# Fitting a minibinder to a bacterial AMP-binding protein

The surface this binder covers on its target, a bacterial AMP-binding protein (possibly a single domain of it), combines an exposed strand edge with nonpolar and aromatic side chains from neighboring helices. The 67-residue minibinder lays a strand along that edge and sets helices and loops against the rest.

Target sequence: MKSPSEILPAAAQRYGDKVALIYGGRSFSFNELNDASDRIATALVDRGVRPGQTVSLFSQNRWEWLAAYHGALKAGAVVNPVNVMLTAEELAYVLSDCGSVALFRRCRAGPRRTCPGRAIT

Starting binder sequence: GPPELRVEFPDGEDPELIRRGLEYARRYPDQFPGLAAASDEEDLDRLSFQQLQLLALIAAAAADEEQ

This is the structural model for those sequences.
């Protein structure tokens, strides 16, 4: 089996429009998740994330978490999934301790993000 | 209650594909830290949702390569 960054693309090549995930009564195909992860990877690279750097994911259990996880892998990042129950102070400590250079944040259902995204420098 | 969130195993929850998925995750512990520590005897009900999502995708990707 190929590298971790190739897992979702390989699954999408094989299963295409088959359902991979159900969230809130919506079905998401392997292709849809793969395409979303490509967009997230592009966004991370455009923001200066480079291979080997750490990207932290602060997101509740949502389909966007999976897309962000694989997007960060495609950008060559090390992914750090963070417990969403952490306070702001605990989160800041974790991000500093792991050397995270970007934070993907999706904490509420709905049309917008309400948690600030932060890069840790 | 929270929105229904389910992960689909397109070839089912085959114990052999699950075992191979866990073995794969152990080869990349920095990319799968919580999942890489899971035992081969780990009950799927004990995995976090995020771990289950990752395992399902690894198993789906592996289904054809290991015929």
């Amino acid at each position: 089996m190929k590298s971790p960054s190739e897992i979702l693309p390989a699954a999408a090549q094989r299963y295409g429009d088959k359902v991979a995930l159900i969230y809130g009564g919506r079905s998401f195909s392997f292709n849809e998740l793969n395409d979303a992860s490509d967009r997230i990877a592009t966004a991370l690279v455009d923001r200066g994330v480079r291979p080997g750097q750490t990207v932290s994911l602060f997101s509740q259990n949502r389909w966007e978490w999976l897309a962000a996880y694989h997007g960060a892998l495609k950008a060559g990042a090390v992914v750090n999934p963070v417990n969403v129950m952490l306070t702001a102070e605990e989160l800041a400590y974790v991000l500093s301790d792991c050397g995270s250079v970007a934070l993907f944040r999706r904490c509420r259902a709905g049309p917008r993000r309400t948690c600030p995204g932060r890069a840790i420098t | 209650g929270p929105p229904e969130l389910r992960v689909e195993f397109p070839d089912g929850e085959d114990p052999e594909l699950i075992r191979r998925g866990l073995e794969y995750a152990r080869r990349y512990p920095d990319q799968f830290p919580g999942l890489a520590a899971a035992s081969d005897e780990e009950d799927l009900d004990r995995l976090s949702f995020q771990q289950l999502q990752l395992l399902a995708l690894i198993a789906a990707a592996a289904a054809d390569e290991e015929q």

All structures and outcomes are computed rather than measured, with each variant judged by its predicted interface. Every variant is built from and compared with the current lead, initially the starting binder.

## Variant 1

Q: Binder Phe9 lies in a loop and makes no consistent contact with the target. What does Phe9Leu do?

A: It ranks higher and becomes the current lead. Leu9 has no consistent contact either, but binder Leu5, Pro10 and Tyr28 now reach target Arg62, Lys18 and Ser3, respectively. Any benefit is probably indirect, perhaps through how the loop settles.

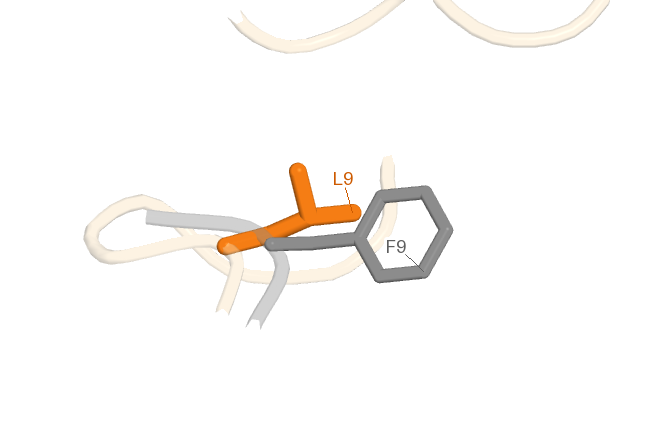
Phe9Leu is shown with the old side chain gray and the new one orange; target residues, blue in these close-ups, are too distant to appear here. Dashes in these pictures mark polar contacts in a single prediction; the description keeps to bonds found in a majority of the models.

## Variant 2

Q: In the binder's fourth helix, Ile58 rests on target Ile7, while Ala60 grazes target Ala11, Arg14, Tyr15 and Phe30. How does Ile58Phe + Ala60Ser fare?

A: It ranks far lower, and the binder cannot be placed reliably. The ring may crowd its site, or the hydroxyl may suit its surroundings poorly, but the effects cannot be separated.

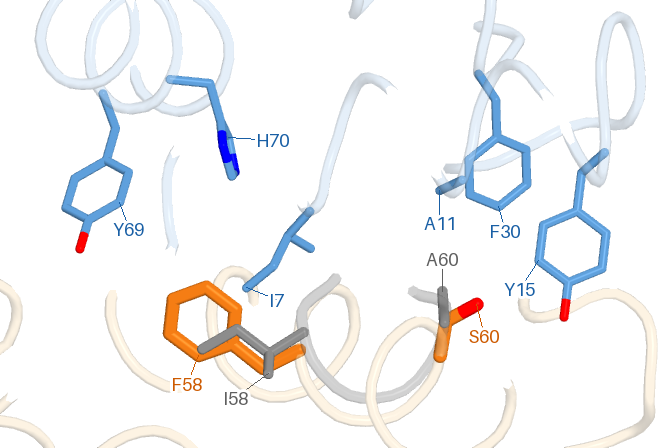
Ile58Phe + Ala60Ser is shown with target Ile7, Ala11, Tyr15, Phe30, Tyr69 and His70.

## Variant 3

Q: What happens when Ile58Ala alone replaces the binder side chain lying against target Ile7?

A: The variant ranks far lower, with no dependable binding geometry. Alanine favors helices, so the likelier cost is the loss of isoleucine's nonpolar bulk.

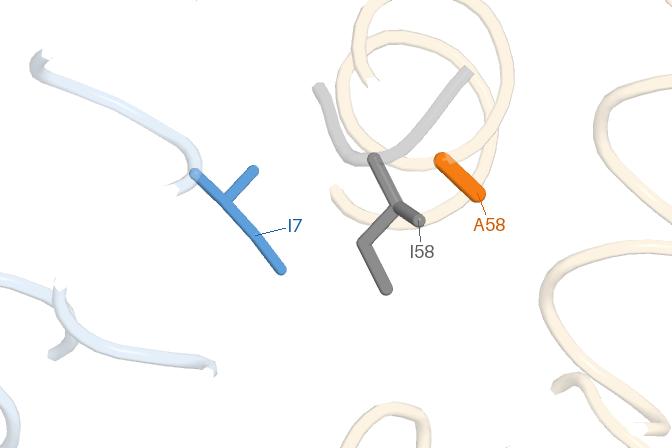
Ile58Ala appears beside target Ile7.

## Variant 4

Q: Binder Ala60 only brushes target Ala11, Arg14, Tyr15 and Phe30. Where does Ala60Gly rank?

A: Far lower, and the arrangement of the complex becomes uncertain. Glycine removes the methyl group and frees the backbone, which could destabilize the helix even where direct contact is light.

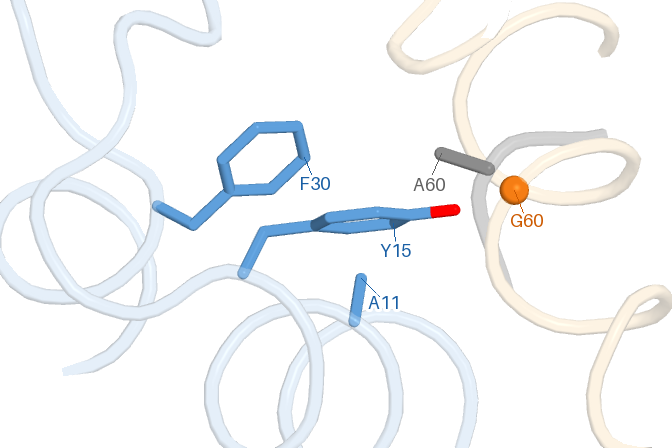
Target Ala11, Tyr15 and Phe30 are drawn around Ala60Gly.

## Variant 5

Q: In the binder's strand, Arg6 shares a backbone hydrogen bond with target Ile22, and Val7 lightly contacts target Ala20, Leu21 and Leu66. What follows from Arg6Tyr + Val7Trp?

A: The pair ranks far lower and yields no trustworthy placement. Large aromatic rings might obstruct the close approach that strand pairing requires, though either replacement could be responsible.

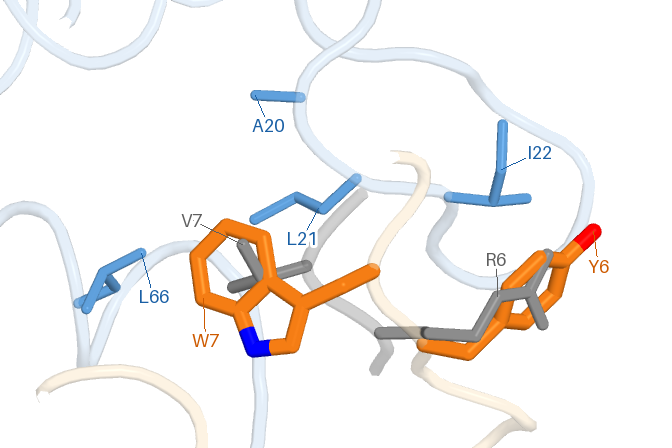
Arg6Tyr + Val7Trp is shown with target Ala20, Leu21, Ile22 and Leu66.

## Variant 6

Q: Leu54, in the binder's fourth helix, sits against target Trp65, Leu66 and Tyr69. How does Leu54Gly compare with the current lead?

A: It ranks far lower, leaving the binder's position unresolved. Glycine offers this hydrophobic patch no side chain and may also loosen the helix.

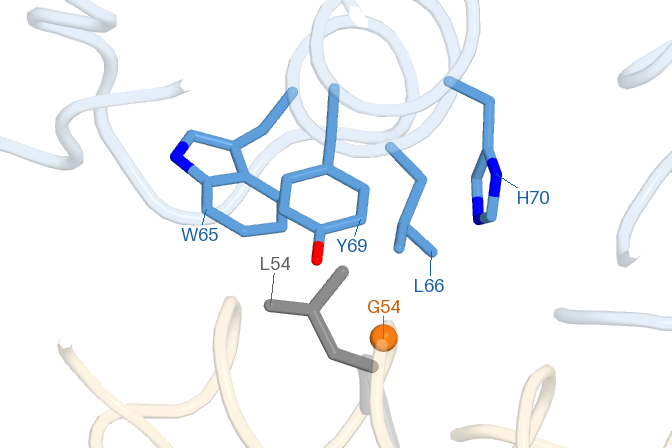
Leu54Gly appears with target Trp65, Leu66, Tyr69 and His70.

## Variant 7

Q: One helical turn along, binder Leu57 touches target Leu8, Phe30, Leu66 and His70. What is the effect of Leu57Phe?

A: This variant ranks lower. Phe57 keeps target Leu8 and Phe30 but trades Leu66 and His70 for Ala20 and Leu33. Among other shifts, binder Leu54 also loses target Leu66. The ring seems to fit only by disturbing neighboring packing.

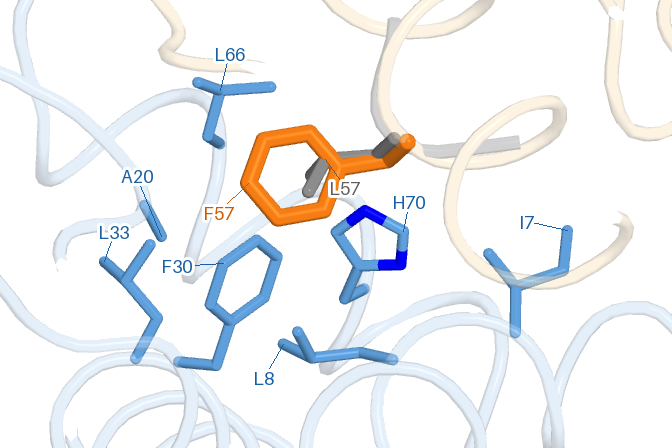
Leu57Phe is shown among target Ile7, Leu8, Ala20, Phe30, Leu33, Leu66 and His70.

## Variant 8

Q: Binder loop residue Phe32 contacts target Pro4, Ile7, Tyr69 and Leu73, while binder Ala60 skims the area around target Tyr15. How does Phe32Trp + Ala60Leu do?

A: It ranks far lower, and no reliable complex emerges. Both replacements add bulk, so crowding is plausible at either site.

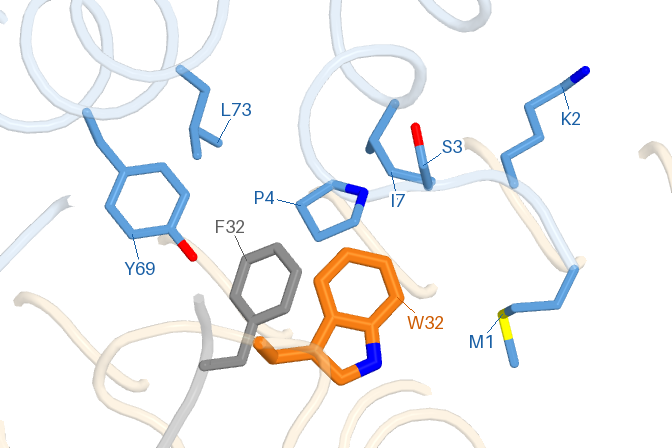
Phe32Trp is shown with target Met1, Lys2, Ser3, Pro4, Ile7, Tyr69 and Leu73.

## Variant 9

Q: Tyr24, in the binder's first helix, touches target Met1 and Ile7 and hydrogen-bonds to the backbone of target Ser3. What comes of Tyr24Phe?

A: It ranks higher and is carried forward with Phe9Leu. Phe24 lies against target Met1, Ser3, Pro4 and Ile7, while binder Asp30 gains contact with target Val78. Shedding the hydroxyl may let the ring settle more snugly on this largely nonpolar patch, outweighing the lost hydrogen bond.

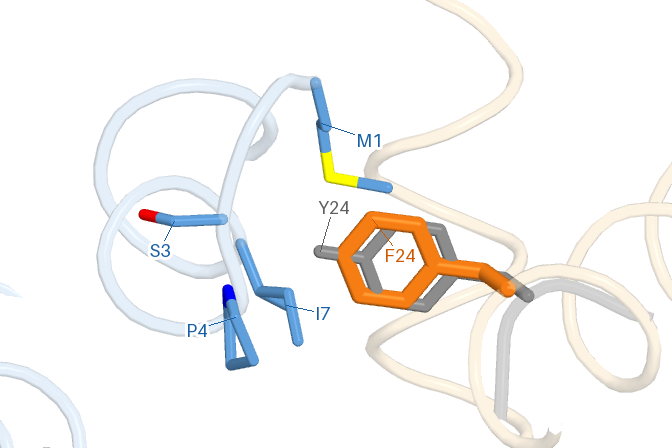
Tyr24Phe appears beside target Met1, Ser3, Pro4 and Ile7.

## Variant 10

Q: Binder strand residue Val7 makes glancing contact with target Ala20, Leu21 and Leu66. Where does Val7Pro land?

A: Lower than the current lead. Pro7 still grazes target Ala20 and Leu21 but no longer reaches Leu66. Proline restricts the backbone and lacks an amide hydrogen, so it probably suits this strand less well.

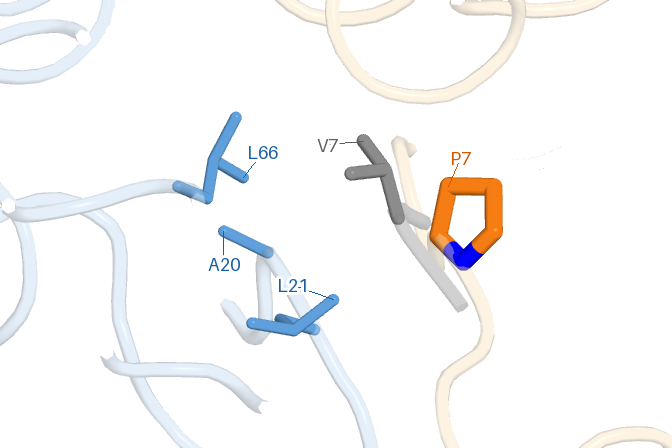
Val7Pro is drawn with target Ala20, Leu21 and Leu66.

## Variant 11

Q: Binder loop residue Tyr28 rests on target Ser3 and Pro4 and hydrogen-bonds to the backbone of target Lys2. What does Tyr28Phe do?

A: The ranking is about level, so the current lead keeps tyrosine. Phe28 loses the hydrogen bond but still covers target Ser3 and Pro4, suggesting that the hydroxyl adds little.

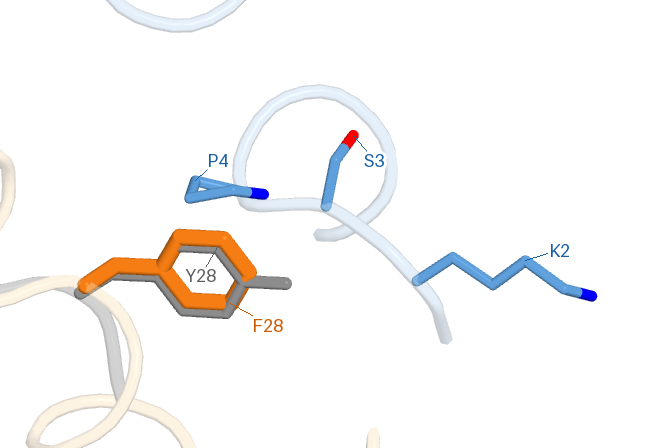
Tyr28Phe is shown with target Lys2, Ser3 and Pro4.

## Variant 12

Q: How does Tyr28Leu fare, replacing the same binder tyrosine beside target Lys2, Ser3 and Pro4?

A: It ranks far lower, without a credible placement on the target. Since phenylalanine is tolerated, the likely requirement is the reach and flat face of an aromatic ring.

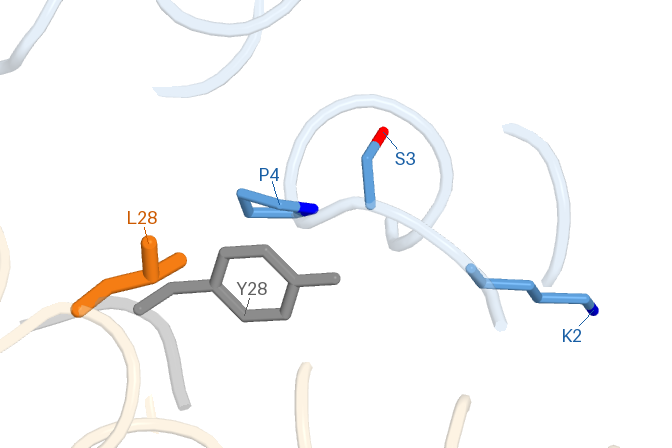
Tyr28Leu is shown with target Lys2, Ser3 and Pro4.

## Variant 13

Q: Binder loop residue Asp11 forms a salt bridge with target Arg14 and a hydrogen bond with target Tyr15. Binder Leu57 now touches target Leu8, Leu33 and Leu66. What results from Asp11Asn + Leu57Arg?

A: The variant ranks far lower, and its binding geometry is uncertain. Asparagine cannot form the salt bridge, and arginine would bring charge into a hydrophobic pocket. Either could explain the drop.

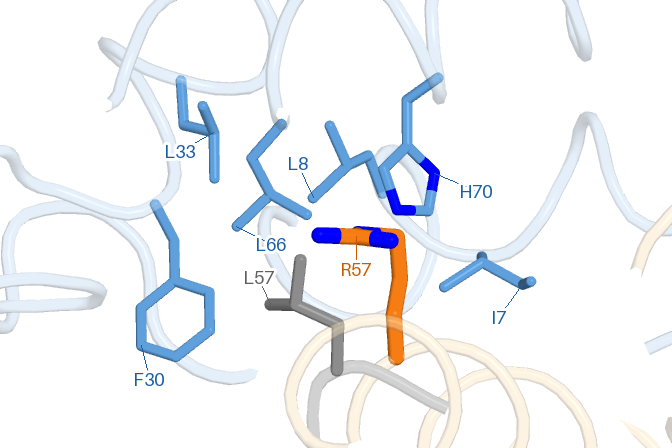
Leu57Arg, overlaid on the earlier design's pose, appears with target Ile7, Leu8, Phe30, Leu33, Leu66 and His70.

## Variant 14

Q: Binder strand residue Leu5 contacts target Leu21, Tyr23, Arg62, Trp63 and Leu66. Gln50, in the binder's fourth helix, touches target Trp65 and hydrogen-bonds to target Asn61. How does Leu5Ile + Gln50Ile rank?

A: Far lower. Ile5 retains only target Leu21 and Tyr23, and Ile50 touches target Asn61 and Trp65 without the hydrogen bond. Binder Phe32 also loses target Tyr69 and Leu73. Altered branching at position 5 and lost polarity at position 50 are both possible causes.

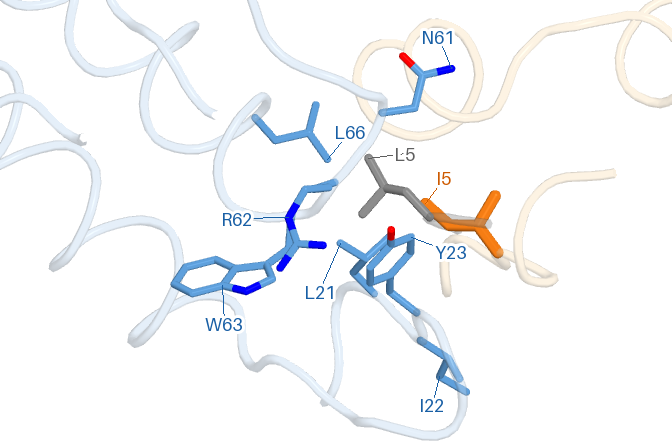
Leu5Ile is drawn with target Leu21, Ile22, Tyr23, Asn61, Arg62, Trp63 and Leu66.

## Variant 15

Q: Binder Phe32 sits among target Pro4, Ile7, Tyr69 and Leu73, and Ala63 in the binder's fourth helix meets target Arg14. What happens with Phe32Asn + Ala63Leu?

A: The combination ranks far lower, and the binder finds no well-defined position. A small polar amide seems a poor match for the ring's nonpolar site, although Ala63Leu may contribute.

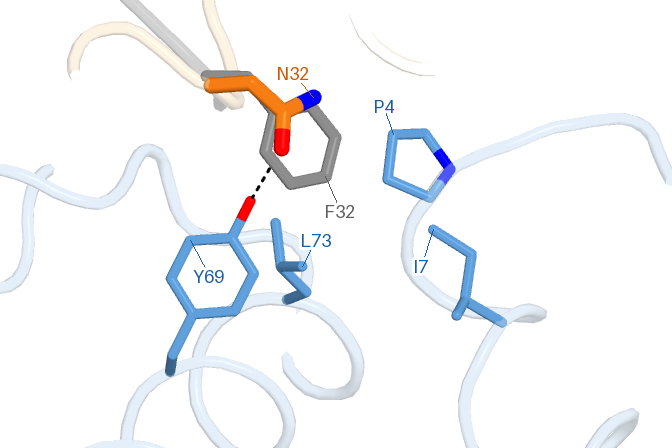
Phe32Asn appears with target Pro4, Ile7, Tyr69 and Leu73.

## Variant 16

Q: Binder Leu54 still lies against target Trp65, Leu66 and Tyr69. What is the effect of Leu54Ala?

A: It ranks far lower. Ala54 reaches only target Tyr69, and some distant contacts disappear too. Because helix-friendly alanine suffers as well as glycine, leucine's hydrophobic bulk is probably what matters.

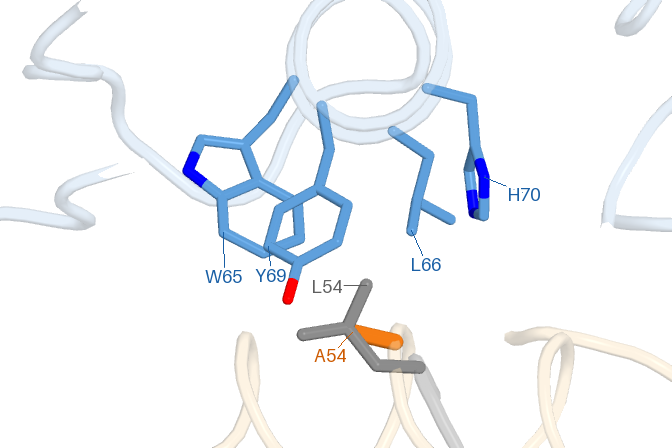
Leu54Ala is shown with target Trp65, Leu66, Tyr69 and His70.

## Variant 17

Q: Phe32Leu replaces the binder ring that touches target Pro4, Ile7, Tyr69 and Leu73. How does it compare?

A: The variant ranks lower. Leu32 holds on to target Pro4 and Tyr69 but misses Ile7 and Leu73. Though nonpolar, leucine appears too small to span the site.

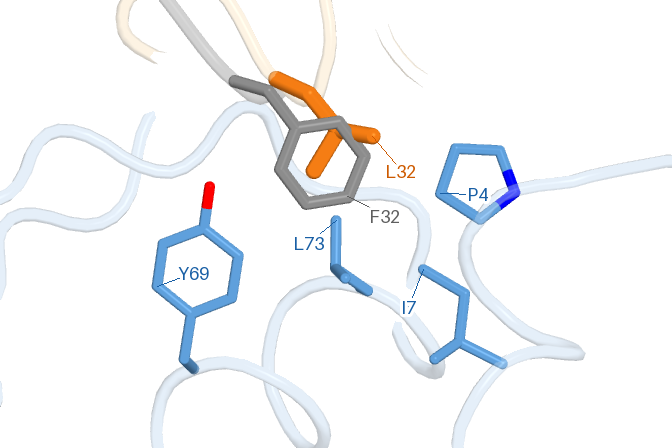
Target Pro4, Ile7, Tyr69 and Leu73 are drawn around Phe32Leu.

## Variant 18

Q: Toward opposite ends of the binder's fourth helix, Phe49 rests on target Asn61 and Ala62 just reaches target Met1. What does Phe49Asp + Ala62Leu do?

A: It ranks higher, and both replacements join the current lead. Asp49 only brushes target Asn61, whose hydrogen bond passes from binder Gln50 to Gln53, while Leu62 makes fuller contact with target Met1. A polar residue may suit the first site and a larger nonpolar one the second, but neither can be credited alone.

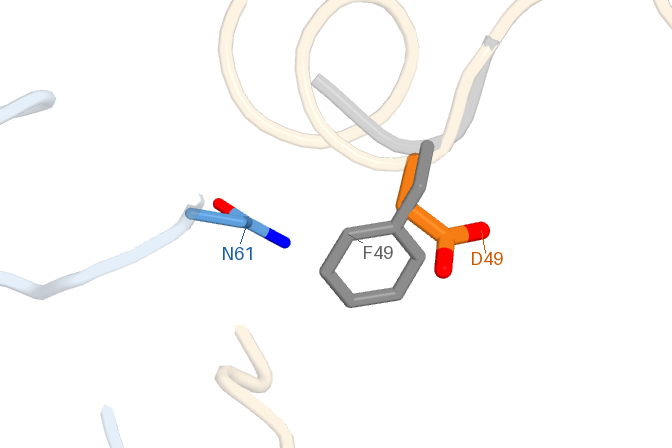
Phe49Asp appears beside target Asn61.

## Variant 19

Q: Just past the binder's strand, Glu8 touches target Val19 and Ile22 and shares a backbone hydrogen bond with target Ala20. Where does Glu8Asn rank?

A: Higher, so it is kept. Asn8 loses target Ile22, preserves the other contacts and adds a hydrogen bond to the backbone of target Val19. Binder Val7 also settles against target Leu21. Unlike glutamate's carboxylate, the amide can donate a hydrogen bond, which plausibly reinforces the strand pairing.

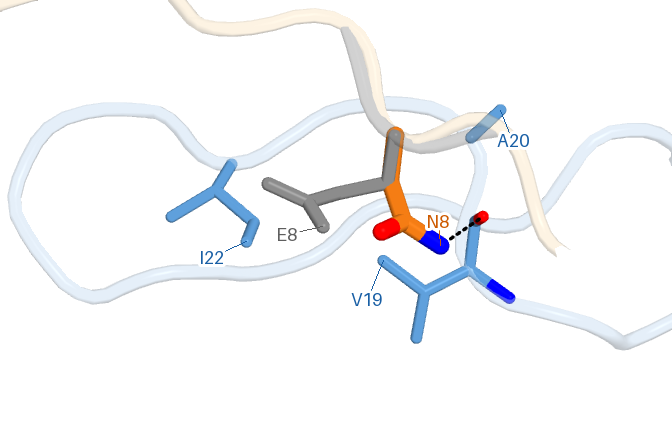
Glu8Asn is shown with target Val19, Ala20 and Ile22.

## The final design and what the target favors

The best design is variant 19, carrying Glu8Asn + Phe9Leu + Tyr24Phe + Phe49Asp + Ala62Leu. It ranks far higher than the starting binder, and its interface is predicted with confidence.

Final binder sequence: GPPELRVNLPDGEDPELIRRGLEFARRYPDQFPGLAAASDEEDLDRLSDQQLQLLALIAAALADEEQ

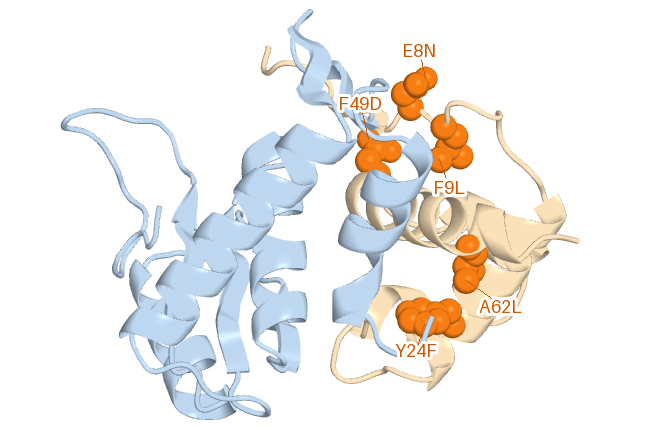
The final complex shows the target in pale blue and the binder in pale orange, with side chains that differ from the start as orange spheres.

The predictions favor a binder helix with a substantial aliphatic face: Leu54 against target Trp65, Leu66 and Tyr69, Leu57 among the target's leucines, and Ile58 on target Ile7. Alanine is preferred to glycine at binder position 60. Asp49 and Leu62 are favored as a pair.

Around target Pro4, the predictions favor aromatic rings at binder positions 24, 28 and 32. Phenylalanine suits 24 and 32, while 28 accepts phenylalanine or tyrosine. Along the target's strand edge, they favor backbone pairing supported by binder Val7 and Asn8, followed by Leu9. Binder Leu5, Asp11 and Gln50 are reasonable to retain, though each is replaced only alongside another residue.

The predictions disfavor shrinking binder positions 28, 32, 54 or 58, putting phenylalanine at 57, and introducing glycine into the helix or proline into the strand. Paired replacements also suggest, less firmly, avoiding charge in the target's leucine pocket and extra bulk at binder positions 7, 32, 58 and 60.